Engineer: What surface of the target does this binder cover?

Analyst: A largely helical patch on PrGVORF18, a Betabaculovirus protein. The binder, an antibody Fv, lies across helices bearing nonpolar and charged side chains and reaches a short loop between them. Every structure here is modelled, and every effect on binding is a computational judgement of the modelled interface, not a measurement.

Engineer: Here are the sequences, numbered sequentially along each chain rather than by an antibody scheme.

Target: MLSLSINVQNNIIPILYVNDKIYFGLTEIQEYFNLTYNNCYIDSFKCGDIVNETTKFDNNKLFITETGLVLLLERKNIHYNCYWFIISIAKNVINSFNNNENNTCDDDAVISILKTIDDNVKIIKDYVTVMPV

Starting design: VH: EVQLVQSGAEVKKPGSSVKVSCKASGYTVSDAYVHWVRQAPGQSLEWIGYIHEEKGEIDYNQKFKNRATLTVDNPTNTAYMELSSLRSEDTAFYYCVNQLYGEYYWGQGTLVTVSS VL: DIQLTQSPSTLSASVGDRVTITCRASESNIFFSPAFSTWFQQKPGKAPKLLMYALDVLGSGVPSRFSGSGSGTEFTLTISSLQPDDFATYYCQQPWPNGISFGQGTKVEVK

This is the structural model for those sequences.
């Protein structure tokens, strides 16, 4: 299991990587995008059903998958341009961890990912940070 | 009911310009991402650019950046794509495409033929 | 810039066949994800129609014989049992921050 968080303008979005799947904290997604919805709109998953280990999260805390996130946001008329970085950062940081022999987040790898995002999209805002574990 | 109705087919000479309209009904066009896409006969789809009027966002495929102009007229709920300095390879069907609430709405297409 | 290559470019099939169309990104980059994948269906003389988005979510009115899947740099469209209405050209699509990429198309035609 890997855990990381994205901090966007003081909104911390927790991310779990378990069994080759990425999960995003549902409540934090709702809060960041100012959404009013319930879990009957998309498939959501309890933390206790995703993870076999003790975590800092309540076993009943809800998470959604990558495709669930895309579906939710697109149905709420929140376009790819508004959320692509959440998925892209998560995937690239997780890939960096998985390709490292000692399973640590290399500062140079994280910096390289953020520079690639900046160079291609011109999204440098001091309010976007990646926080491992 | 959401509908996109485009202006009629046009025949143009090289070096001229064309302005294609896309009138929306059933929603407010300024609240959507309006994409423009073209398809030359027998070819694949090619993205031209998009506009989101309310957000003030406009971007173009680099291939078209100096020739294409995207606008929205709020009173008529109509999006426009203007392409200047036309060449024979600009002969294509031109489509407006609006993305709204996870759905994609395509106009019927406008054939622009560029011939001497 | 994400380039998408579909395979096959042309597919001959009969009613009742299982049909699979693959879309592949030219290389991995930070903007690509199968979760953003979209498919369009186009019949001759008509505008394309949304078939599927968000990898595996059917567009409105699309029958359940259509399904999607994907991982890595690939995503696929599957028709479990081809029907006469399914003979058409299919396009994959991926967004990226400065645009949209389309595959070159796959024509599904009568065998």
């Amino acid at each position: 299991m890997l855990s990381l968080s994205i901090n966007v303008q003081n909104n911390i979005i927790p991310i779990l990587y378990v069994n080759d799947k990425i999960y995003f904290g549902l409540t934090e997604i709702q809060e960041y995008f100012n959404l009013t919805y319930n879990n009957c709109y998309i498939d959501s998953f309890k933390c206790g059903d995703i993870v076999n280990e003790t975590t800092k999260f309540d076993n009943n805390k809800l998470f959604i998958t990558e495709t669930g996130l895309v579906l939710l946001l697109e149905r709420k008329n929140i376009h790819y341009n508004c959320y692509w970085f959440i998925i892209s950062i998560a995937k690239n940081v997780i890939n960096s961890f998985n390709n490292n022999e000692n399973n640590t987040c290399d500062d140079d790898a994280v910096i390289s990912i953020l520079k690639t995002i900046d160079d291609n999209v011109k999204i440098i805002k001091d309010y976007v940070t990646v926080m491992p574990v | 009911e959401v509908q996109l109705v485009q202006s009629g087919a046009e025949v143009k000479k090289p070096g001229s310009s064309v302005k294609v309209s896309c009138k929306a009904s059933g929603y407010t066009v300024s609240d959507a991402y309006v994409h423009w896409v073209r398809q030359a006969p027998g070819q694949s789809l090619e993205w031209i650019g998009y506009i989101h009027e309310e957000k003030g966002e406009i971007d173009y495929n680099q291939k078209f950046k100096n020739r294409a102009t995207l606008t929205v007229d709020n009173p008529t709920n109509t999006a426009y794509m203007e392409l200047s300095s036309l060449r024979s390879e600009d002969t294509a069907f031109y489509y407006c495409v609006n993305q709204l609430y996870g759905e994609y709405y395509w106009g019927q297409g406008t054939l622009v033929t560029v011939s001497s | 810039d994400i380039q998408l290559t579909q395979s096959p470019s042309t597919l001959s099939a009969s009613v009742g066949d299982r049909v699979t169309i693959t879309c592949r990104a030219s290389e991995s980059n930070i903007f690509f994800s199968p979760a953003f994948s979209t498919w369009f269906q186009q019949k001759p003389g008509k505008a394309p129609k949304l078939l599927m988005y968000a990898l595996d979510v059917l567009g409105s009115g699309v029958p359940s014989r259509f399904s999607g899947s994907g991982s890595g740099t690939e995503f696929t469209l599957t028709i479990s049992s081809l029907q006469p209405d399914d003979f058409a050209t299919y396009y994959c699509q991926q967004p990226w921050p400065n645009g949209i990429s389309f595959g070159q198309g796959t024509k599904v035609e009568v065998k």

With that design as the template, what does light-chain F36->L in CDR-L1 do?

Analyst: It is expected to enhance affinity. The phenylalanine rests against target V70, Y80, Y83, W84 and I87, while leucine keeps only V70 and Y80. Two packing contacts elsewhere also go, so the contacts don't explain the gain. Perhaps a smaller nonpolar side chain fits more easily among the target's rings. L36 joins the template.

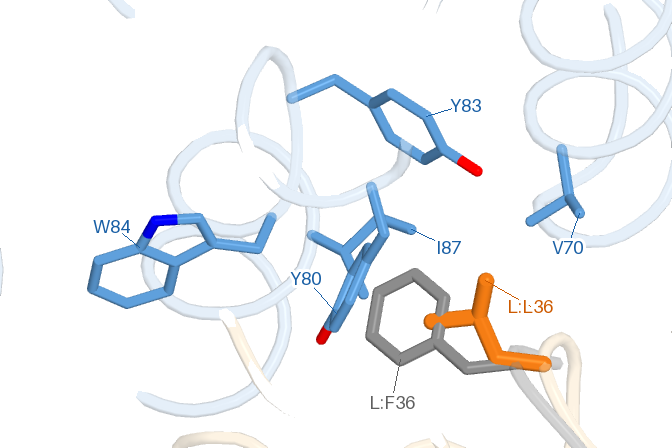
Light-chain F36->L near target V70, Y80, Y83, W84 and I87, with the old side chain gray, the new one orange and the target's residues blue. Each close-up shows one of several predicted models, with close polar atoms joined by dashes; the text follows the consensus of the predictions, so the two can differ.

Engineer: What about heavy-chain L100->D, in CDR-H3?

Analyst: A large predicted loss. Leucine only grazes target N77, yet with aspartate the model cannot place the binder reliably. A charge here may unsettle a loop whose neighboring residues hydrogen-bond to target E74. The template keeps leucine.

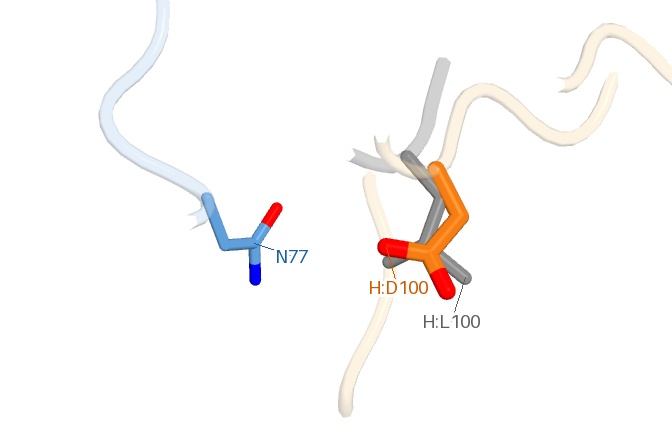
Heavy-chain L100->D beside target N77.

Engineer: The next step pairs light-chain F31->E and A35->Y, both in CDR-L1.

Analyst: Together they are predicted to impair binding severely. F31 packs against target W84 and N120, with a backbone hydrogen bond to Y80, and A35 sits against target E66. The variant has no dependable pose. Charge replacing a ring and bulk replacing a methyl are both plausible causes, but they can't be separated. Neither is kept.

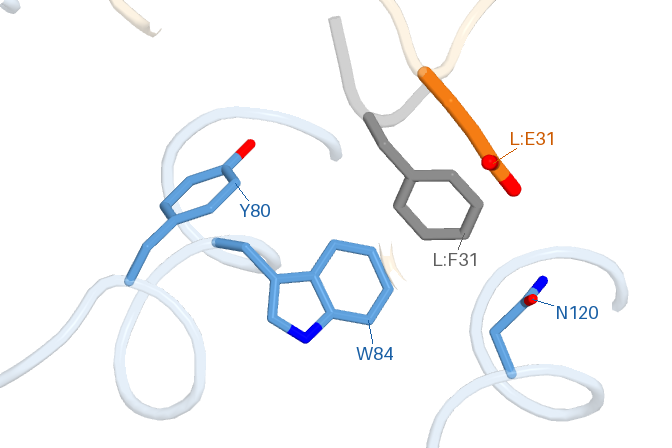
Light-chain F31->E near target Y80, W84 and N120, with the variant overlaid on the earlier design's pose.

Engineer: And light-chain P97->T, in CDR-L3?

Analyst: That is expected to reduce affinity. Both residues lie against target W84, though light-chain F31 loses touch with target N120. Proline restricts the backbone, so threonine may leave the loop less well shaped for this surface. Proline stays.

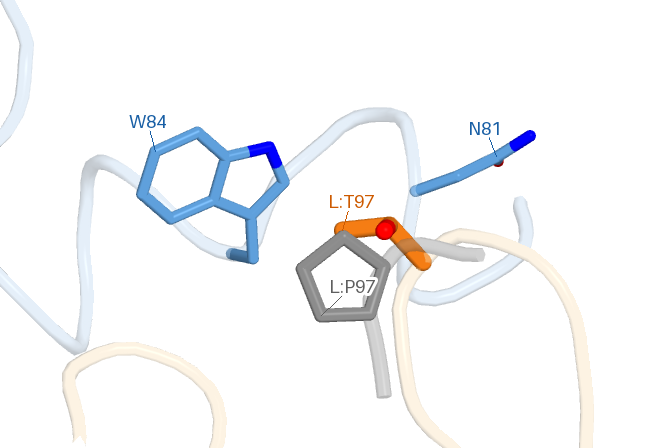
Light-chain P97->T near target N81 and W84.

Engineer: How does its neighbor, light-chain N98->S, fare?

Analyst: Predicted binding is essentially unchanged. Asparagine just brushes target N120, and serine makes no lasting contact. Light-chain L36 picks up target Y83 while light-chain F31 loses target N120. This side chain appears peripheral, and the template retains N98.

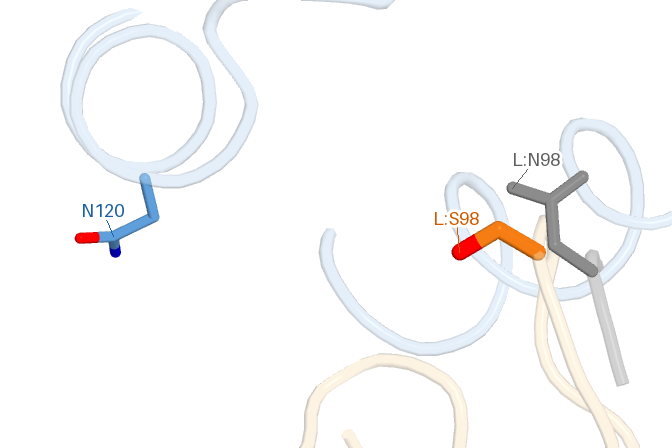
Light-chain N98->S beside target N120.

Engineer: What happens with heavy-chain L100->I?

Analyst: No real change in affinity is expected. Isoleucine skims target N77 as leucine does, and light-chain F31 again drops its contact with target N120. Set beside the aspartate result, this suggests that nonpolar character matters here more than exact shape. Leucine remains.

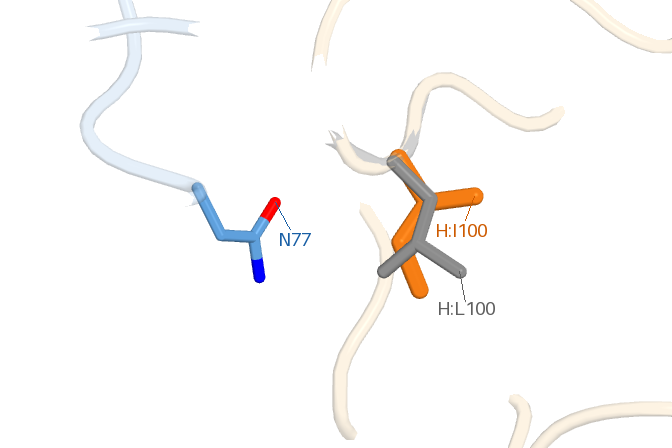
Heavy-chain L100->I beside target N77.

Engineer: Then light-chain A54->G, in CDR-L2?

Analyst: A predicted loss. Alanine lightly touches target T67, V70 and L71, and glycine no longer reaches V70. New CDR-L1 contacts with target K91 and V70 don't compensate. The methyl probably fills a small nonpolar space or steadies the backbone, and the template holds on to it.

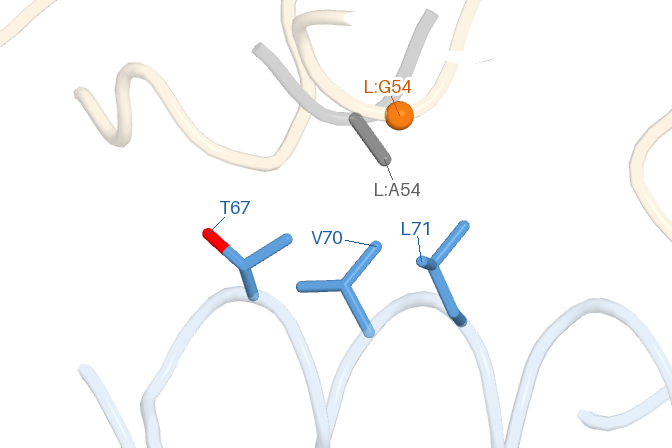
Light-chain A54->G near target T67, V70 and L71.

Engineer: What does heavy-chain Y33->G do in CDR-H1?

Analyst: It is expected to reduce affinity sharply. Tyrosine packs against H79 in the target's loop, whereas glycine scarcely reaches target N77. Heavy-chain Y50 now meets H79 but loses its hydrogen bond to target N81, and heavy-chain Q99 lets go of H79. The ring seems to support several contacts around this loop, so Y33 stays.

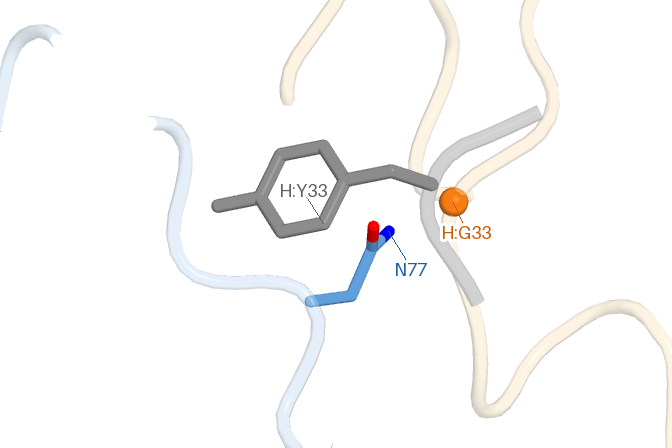
Heavy-chain Y33->G near target N77, with the old binder overlaid on the new pose.

Engineer: And light-chain V57->T, in CDR-L2?

Analyst: This substitution is predicted to improve binding. Both side chains rest on target L71, so the contacts offer no explanation. Threonine keeps valine's branched shape and adds an uncharged hydroxyl, which may suit a partly exposed spot near target R75. T57 enters the template.

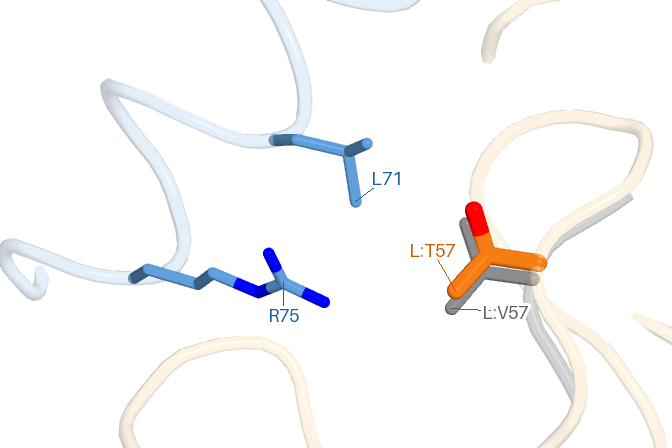
Light-chain V57->T near target L71 and R75.

Engineer: At the same position, what about light-chain T57->D?

Analyst: A large predicted loss. Aspartate still contacts target L71 and even forms a salt bridge with target R75, but light-chain I30 loses its hold on target N92 and T116. Stripping water from a charge beside a leucine may cost more than the ion pair returns. Threonine is retained.

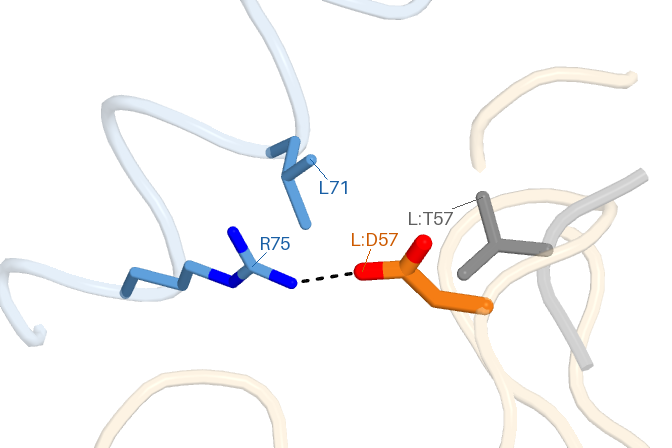
Light-chain T57->D near target L71 and R75.

Engineer: How does light-chain L36->R come out?

Analyst: It is predicted to impair binding greatly. In the current template leucine contacts target V70, Y80 and Y83, and arginine keeps only Y80. Light-chain I30 also loses contacts with target N92 and T116. A long, charged side chain probably fits this hydrophobic patch poorly. L36 stays.

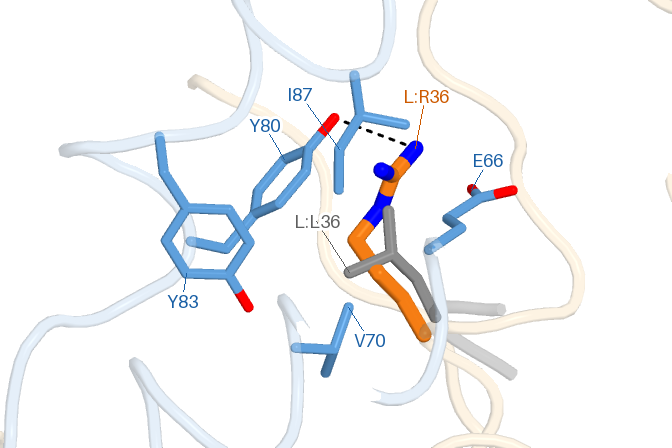
Light-chain L36->R among target E66, V70, Y80, Y83 and I87.

Engineer: Now light-chain P95->K with W96->F, both in CDR-L3?

Analyst: A predicted gain. Proline packs against target Y80; lysine does too, and adds a salt bridge to target E74 and a backbone hydrogen bond to target W84. Tryptophan only brushes target Y80 and N81, while phenylalanine makes a backbone hydrogen bond to Y80.

The pose also shifts. Heavy-chain Y33 gains packing on target N77 and a hydrogen bond to the target H79 backbone. Heavy-chain Y50 trades target N81 for H79, which heavy-chain Q99 releases. Lysine looks well suited, since its carbon chain can lie along a ring while its tip reaches an acid, but neither substitution can be credited alone. Both join the template.

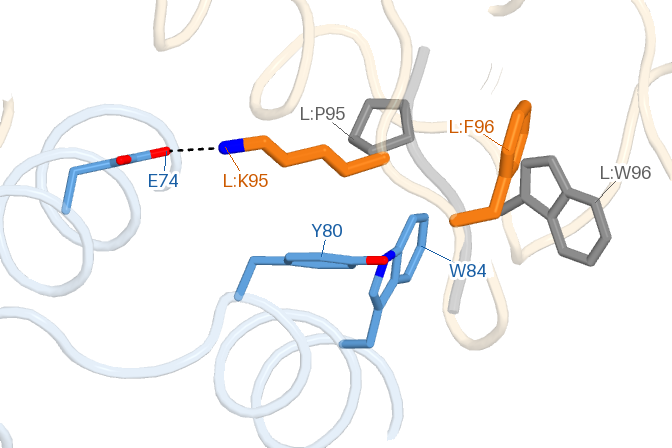
Light-chain P95->K and W96->F near target E74, Y80 and W84.

Engineer: What about heavy-chain Y101->E, in CDR-H3?

Analyst: Affinity is expected to fall steeply. Tyrosine lies against target K76 and N77, while glutamate makes only glancing contact with target E74 and R75. Despite new CDR-L1 contacts, heavy-chain Y33 and Y104 lose hydrogen bonds to target H79 and E74, respectively. The ring's broad surface seems more useful than a charge, even with basic residues nearby. Y101 remains.

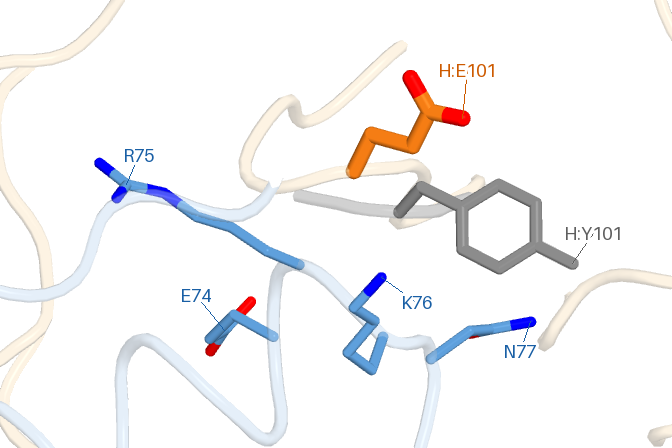
Heavy-chain Y101->E near target E74, R75, K76 and N77.

Engineer: And light-chain F31->R together with L36->H?

Analyst: The pair gives a large predicted loss. F31 by now only grazes target W84, but L36 nestles among target V70, Y80, Y83 and W84. With both replaced, no trustworthy pose emerges. Polar groups may disrupt this hydrophobic patch, though the blame can't be divided. The template is unchanged.

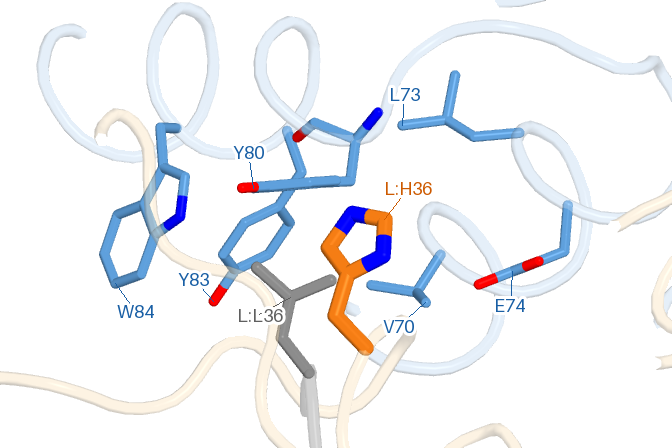
Light-chain L36->H among target V70, L73, E74, Y80, Y83 and W84, with the variant overlaid on the earlier design's pose.

Engineer: What do light-chain Q94->Y and I100->T do in CDR-L3?

Analyst: They are expected to reduce affinity. Tyrosine packs against target W84, which glutamine hardly reaches, but threonine gives up isoleucine's contact with target Y80. CDR-L1 gains some contacts and loses others. The lost nonpolar cover on Y80 may outweigh the new ring, although neither effect is isolated. Neither substitution is carried forward.

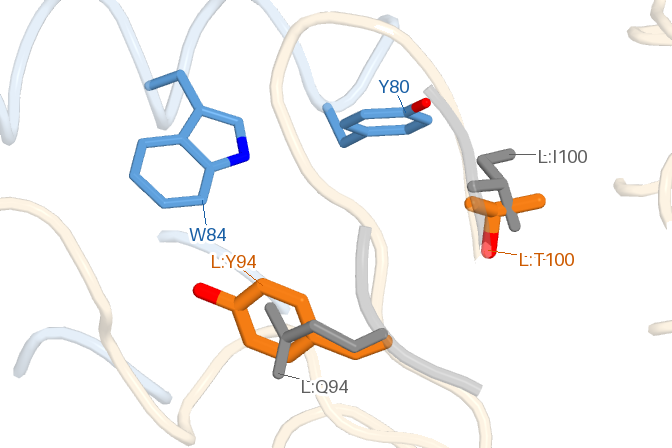
Light-chain Q94->Y and I100->T near target Y80 and W84.

Engineer: Which design comes out best overall?

Analyst: The template carrying light-chain F36->L, V57->T, P95->K and W96->F. Its interface is confidently modelled, and it is predicted to bind far better than the start.

Final design: VH: EVQLVQSGAEVKKPGSSVKVSCKASGYTVSDAYVHWVRQAPGQSLEWIGYIHEEKGEIDYNQKFKNRATLTVDNPTNTAYMELSSLRSEDTAFYYCVNQLYGEYYWGQGTLVTVSS VL: DIQLTQSPSTLSASVGDRVTITCRASESNIFFSPALSTWFQQKPGKAPKLLMYALDTLGSGVPSRFSGSGSGTEFTLTISSLQPDDFATYYCQQKFPNGISFGQGTKVEVK

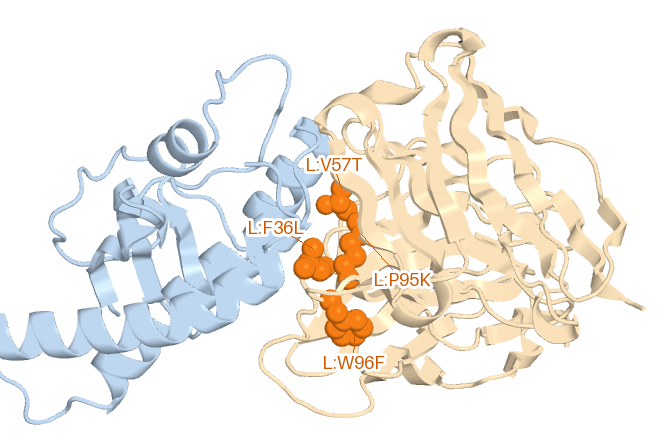
The whole final complex, with the target pale blue, the binder pale orange and the side chains that differ from the start as orange spheres.

Engineer: So what does this target want from a binder?

Analyst: The predictions favor nonpolar cover for target V70, Y80, Y83 and W84, with leucine at light-chain 36 and light-chain P97 and I100 alongside. Near target L71, they favor small, uncharged side chains, light-chain A54 and T57.

Target E74 is a polar anchor, hydrogen-bonded by heavy-chain Q99, G102 and Y104 and paired with light-chain K95, which is favored together with light-chain F96. The target loop around N77 and H79 suits the rings of heavy-chain Y33 and Y101, with leucine or isoleucine at heavy-chain 100.

The predictions disfavor glycine at heavy-chain 33 or light-chain 54, acids at heavy-chain 100 or 101 or light-chain 57, and arginine at light-chain 36. On this surface, a charge that displaces useful packing is expected to cost affinity, and a salt bridge alone is no assurance of a gain.